Student: Which surface of the target, a WGR domain-containing protein from Alphaproteobacteria, does this nanobody cover?

The target is MDILISYDIADGNPDAHEPLLTAAEKEGLLYVWKGANYVNRLPNTTLWGIFDSAEAANEAFDRALKKVGRDLGYTVKLEKRATTPMGSSLVTSDTRKKPETR

The starting binder, numbered sequentially rather than by an antibody scheme, is EVQLLESGGGEVQPGGSLRLSCAASGFTFSDNAMSWYRQAPGKQREWVSVINVAGSISYAESVKGRFTISRDNAKNTLYLQMSSLRAEDTAVYYCAKPKFLGVGIGNLEDYYWGQGTLVTVKP

Tutor: CDR2 covers the target's helix end at Lys26 and Glu27 and the stretch from Ile50 to Asp52. CDR3 reaches its strand residues Asp2, Val32 and Lys34 and its tail, Pro99 to Arg102. Every structure and change in binding here is a prediction, not a measurement.

Student: What happens in the opening round, with the binder's Val53 to Asp and Phe100 to His?

Tutor: Predicted stability is about unchanged, so the starting design stays. Asp53 loses valine's contacts with target Lys26. His100 still rests against target Lys34 and Pro99 and hydrogen-bonds to the Glu100 backbone.

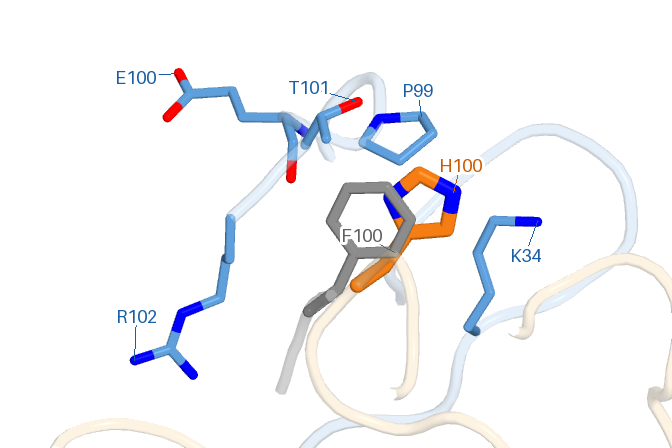
Phe100 to His, with the old side chain gray, the new one orange, and target Lys34 and Pro99 to Arg102 blue. Here and below, any dashes link polar atoms that lie close in one sampled model; the text counts only contacts that most of the models share.

Student: And Ser56 to Asn with Ile105 to Pro?

Tutor: The pair is predicted to destabilize the complex. Asn56 reaches target Phe51 and Arg63, but proline has no amide hydrogen, and the backbone bond from 105 to target Asp2 disappears. That may be the cost, though neither substitution is isolated.

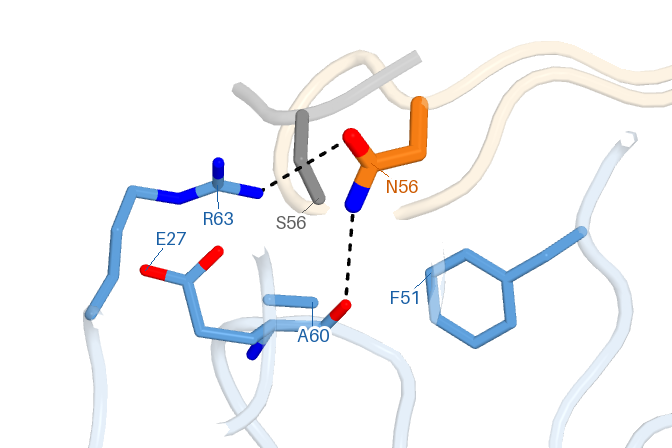
Ser56 to Asn beside target Glu27, Phe51 and Arg63.

Student: What about Ser58 to Tyr?

Tutor: The modelled complex is about as stable as before. Tyrosine adds contact with target Ala56 and a hydrogen bond to Arg63, but binder Asn52 and Ser56 lose their bonds to the target's Glu27 backbone, perhaps cancelling the gain.

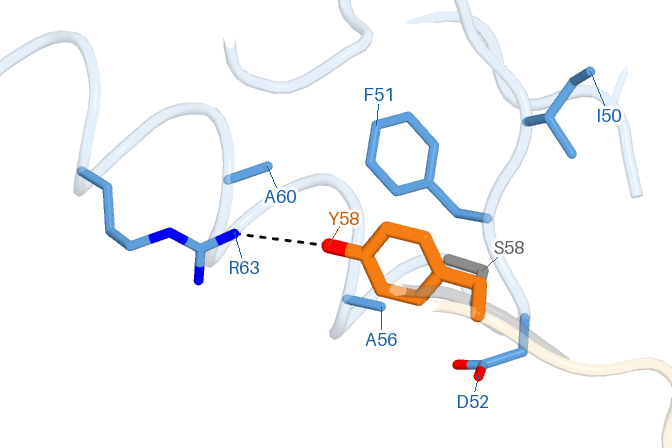
Ser58 to Tyr near target Phe51, Asp52, Ala56 and Arg63.

Student: Val53 to Ile?

Tutor: No real change in stability is predicted, although isoleucine only grazes target Lys26, where valine had packing and a backbone bond.

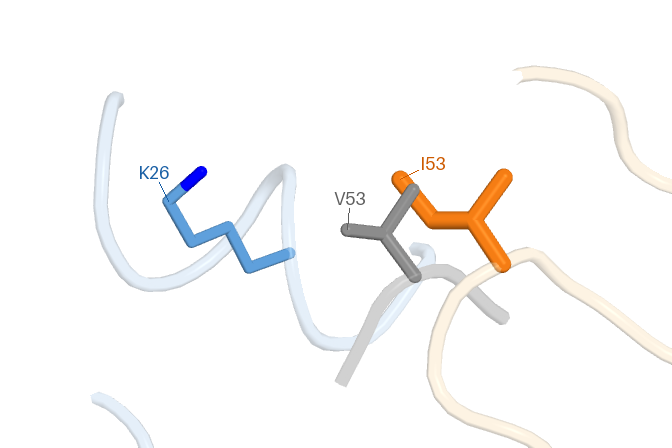
Val53 to Ile beside target Lys26.

Student: How about Ile57 to Thr with Gly104 to Pro?

Tutor: Predicted stability holds level. Either residue at 57 hardly reaches target Asp52. Pro104 settles against target Trp33 and Trp48, while the binder's framework Trp47 loses target Ile50.

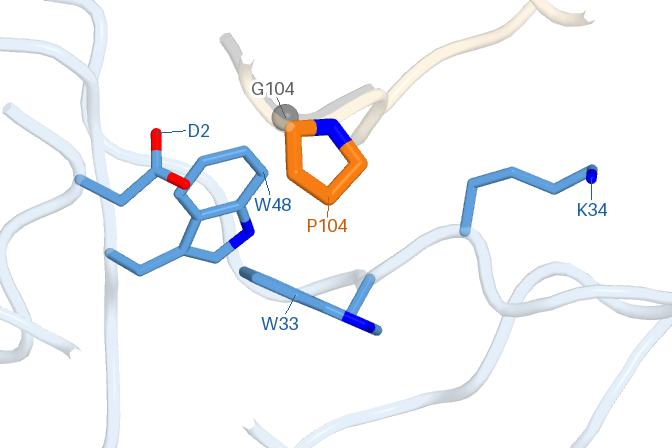
Gly104 to Pro near target Trp33 and Trp48.

Student: Lys99 to Thr with Val103 to Met?

Tutor: This is predicted to destabilize the complex greatly. Lys99 had a backbone bond to target Arg102, and Val103 lay against target Lys34. The variant cannot be placed reliably, so contacts cannot explain the drop.

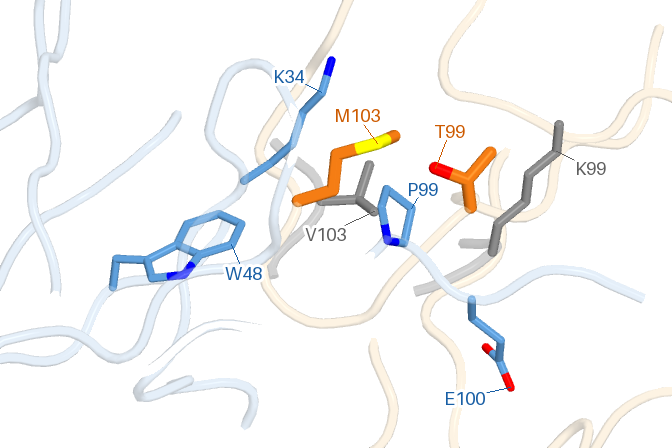
Lys99 to Thr and Val103 to Met, with target Lys34, Trp48, Pro99 and Glu100.

Student: What do Asn52 to Tyr and Phe100 to Ala do?

Tutor: Together they leave predicted stability much the same. Tyr52 gains target Phe51 and a bond to the Ile50 backbone, while Ala100 gives up the ring's packing against target Lys34 and the tail. A gain may be masking a loss.

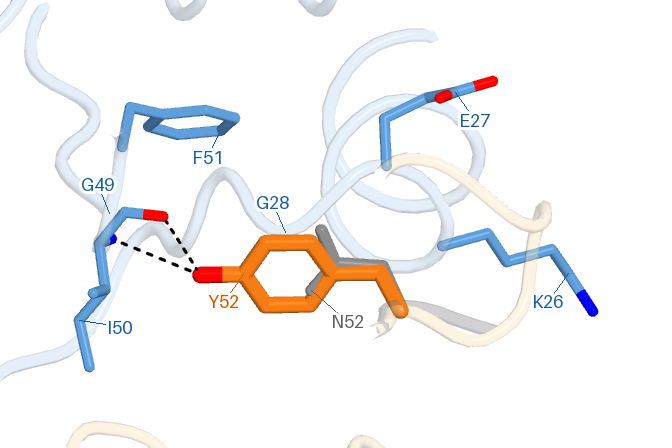
Asn52 to Tyr among target Glu27, Gly28, Ile50 and Phe51.

Student: And Ala33 to Pro with Asn52 to Tyr?

Tutor: These are predicted to stabilize the complex, and both enter the best design so far. Tyr52 keeps asparagine's packing against target Glu27 and Gly28, adds Phe51, and bonds to the backbone of Ile50 instead of Glu27, bridging helix and strand. Position 33 in CDR1 has no lasting target contact before or after. Proline might stiffen that loop, but the credit cannot be divided.

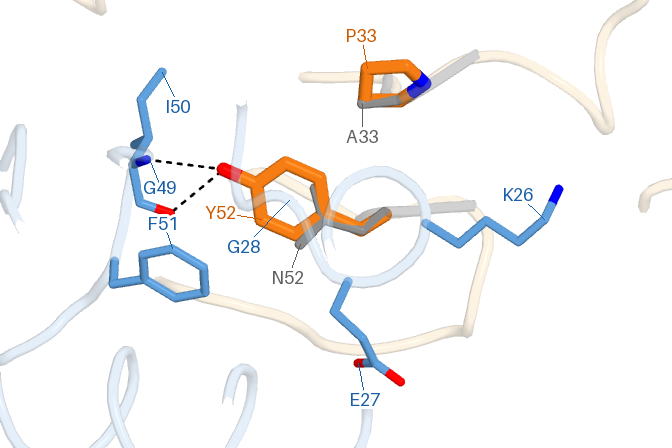
Ala33 to Pro and Asn52 to Tyr, with target Glu27, Gly28, Ile50 and Phe51.

Student: From there, Ser58 to His with Gly102 to Asp?

Tutor: A large destabilization is predicted. Ser58 had contacted target Phe51 and Asp52, and Gly102 had paired backbones with target Lys34. A side chain at 102 might crowd that pairing, but no dependable arrangement emerges to show it.

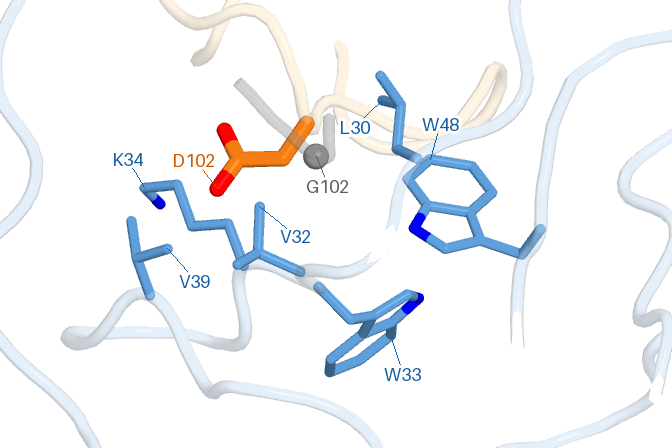
Gly102 to Asp near target Val32, Trp33 and Lys34.

Student: Phe100 to Trp?

Tutor: Tryptophan is predicted to destabilize the complex. It meets the same target residues as phenylalanine, but binder Ile105 loses target Asp2 and touches Met1. The bigger ring may displace CDR3.

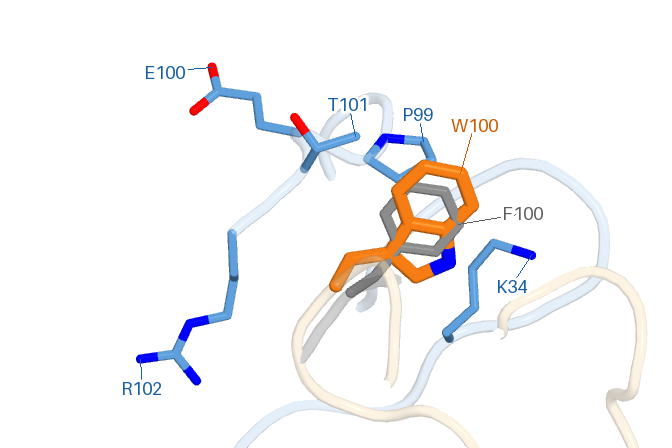
Phe100 to Trp beside target Lys34 and Pro99 to Arg102.

Student: What about Phe100 to Arg with Leu101 to Ile?

Tutor: They are predicted to destabilize the complex sharply. Arg100 brings positive charge close to target Lys34, and both positions lose packing against the target's tail. Binder Ile105 also releases target Asp2. Repulsion plausibly contributes, though either substitution could matter.

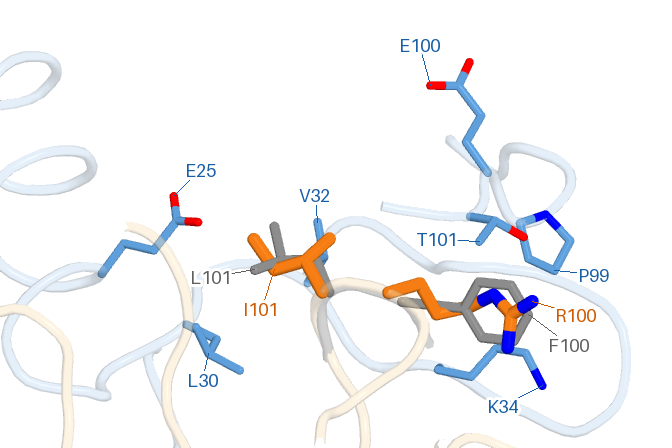
Phe100 to Arg and Leu101 to Ile, with target Glu25, Leu30, Val32 and Lys34.

Student: Ser56 to Asn alone?

Tutor: The prediction is essentially neutral, so serine stays. Asparagine keeps the bond to the target's Glu27 backbone and adds packing there, while binder Tyr59 loses its bond to target Asp52.

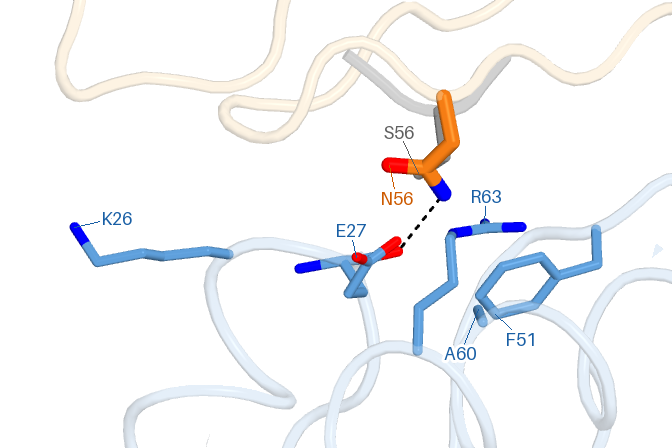
Ser56 to Asn near target Lys26 and Glu27.

Student: Gly104 to Lys?

Tutor: That is predicted to destabilize the complex. Glycine made little contact, whereas lysine lies against target Trp33 and Trp48. However, binder Ile105 loses its bond and packing with target Asp2, suggesting that the loop shifts to make room.

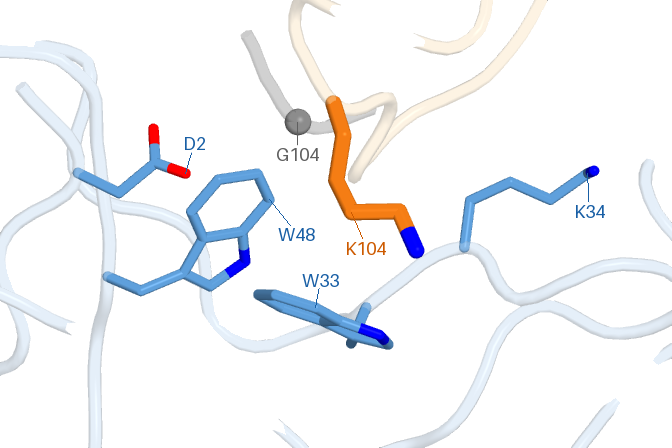
Gly104 to Lys near target Asp2, Trp33 and Trp48.

Student: What does Ser58 to Tyr do in this round?

Tutor: It is predicted to stabilize the complex and is carried forward. Tyrosine keeps serine's packing against target Phe51 and Asp52, trading hydrogen bonds to Asp52 for one to Arg63 and contact with Ala56. The same tyrosine contacts brought no benefit in the starting design, so the gain appears to depend on binder Pro33, Tyr52 or both.

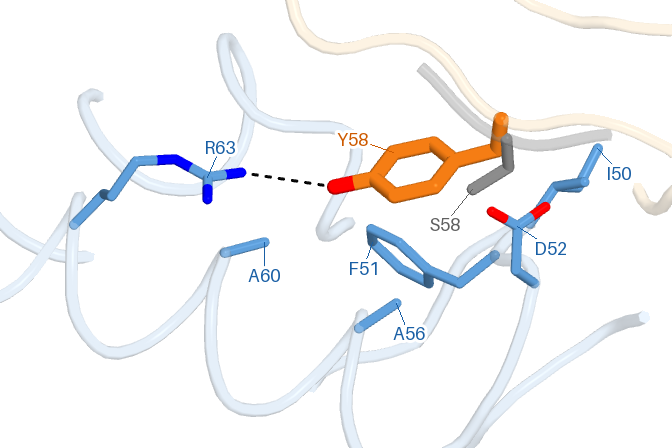
Ser58 to Tyr beside target Phe51, Asp52, Ala56 and Arg63.

Student: And Ser56 to Asn on that design?

Tutor: Now it is predicted to stabilize the complex, and it joins the best design so far. With Tyr58 present, Ser56 bonds only to the side chain of target Glu27. Asparagine's longer amide bonds to both side chain and backbone and packs there too, which may explain why a previously neutral substitution helps.

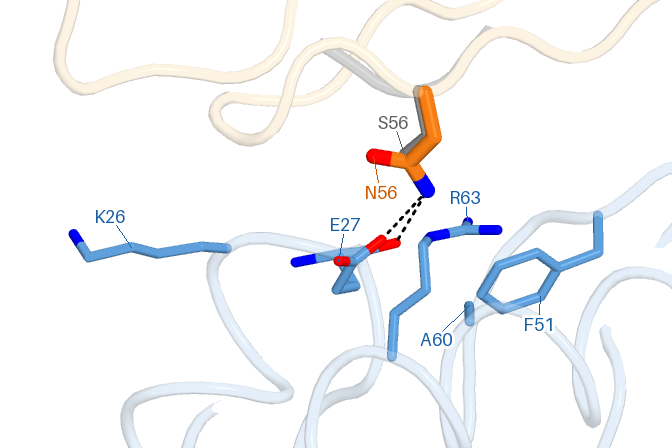
Ser56 to Asn with target Glu27, Phe51 and Arg63.

Student: Tyr58 to Ser with Gly104 to Arg?

Tutor: The combination is predicted to destabilize the complex severely. Ser58 gives up target Ala56 and Arg63. Arg104 gains target Trp33, Trp48 and a bond to the Lys34 backbone, but binder Ile105 loses target Asp2, and binder Asn56 loses a bond to target Glu27. Both substitutions may contribute.

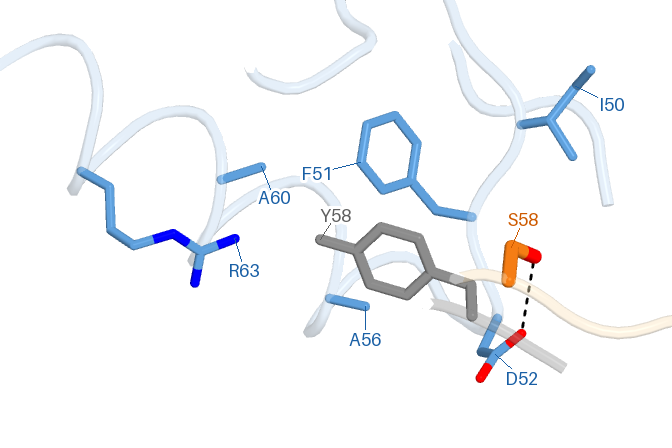
Tyr58 to Ser near target Ile50, Phe51, Asp52 and Arg63.

Student: Which design is best overall?

Tutor: The one carrying Ala33 to Pro, Asn52 to Tyr, Ser56 to Asn and Ser58 to Tyr, whose complex is predicted to be far more stable than the starting one.

Its sequence is EVQLLESGGGEVQPGGSLRLSCAASGFTFSDNPMSWYRQAPGKQREWVSVIYVAGNIYYAESVKGRFTISRDNAKNTLYLQMSSLRAEDTAVYYCAKPKFLGVGIGNLEDYYWGQGTLVTVKP

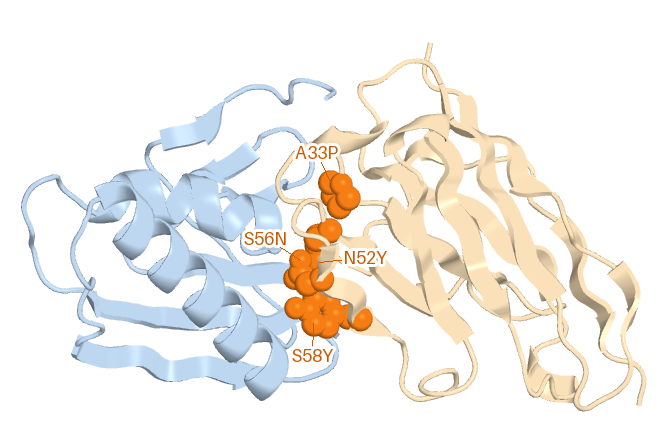
The whole final complex, with the target pale blue, the binder pale orange and the substituted side chains as orange spheres.

Student: So what does this target want from a binder?

Tutor: In CDR2, the predictions favor side chains that both pack and hydrogen-bond: Tyr52 spanning target Glu27 and Ile50, Tyr58 reaching target Phe51 and Arg63, and Asn56 holding target Glu27. They are favored in combination, alongside Pro33.

In CDR3, they favor keeping Phe100 against target Lys34 and the tail, Leu101 on the target's hydrophobic Leu30 and Val32, and the backbone bonds of binder Lys99, Gly102 and Ile105. Salt bridges from binder Lys64 and Asp110 to target Asp52 and Lys34, respectively, also remain.

They disfavor tryptophan at 100 and long, positive side chains at 104, and possibly at 100. Every destabilized variant with a reliable structure loses the bond from binder Ile105 to target Asp2, so new contacts that cost this bond look like a poor trade.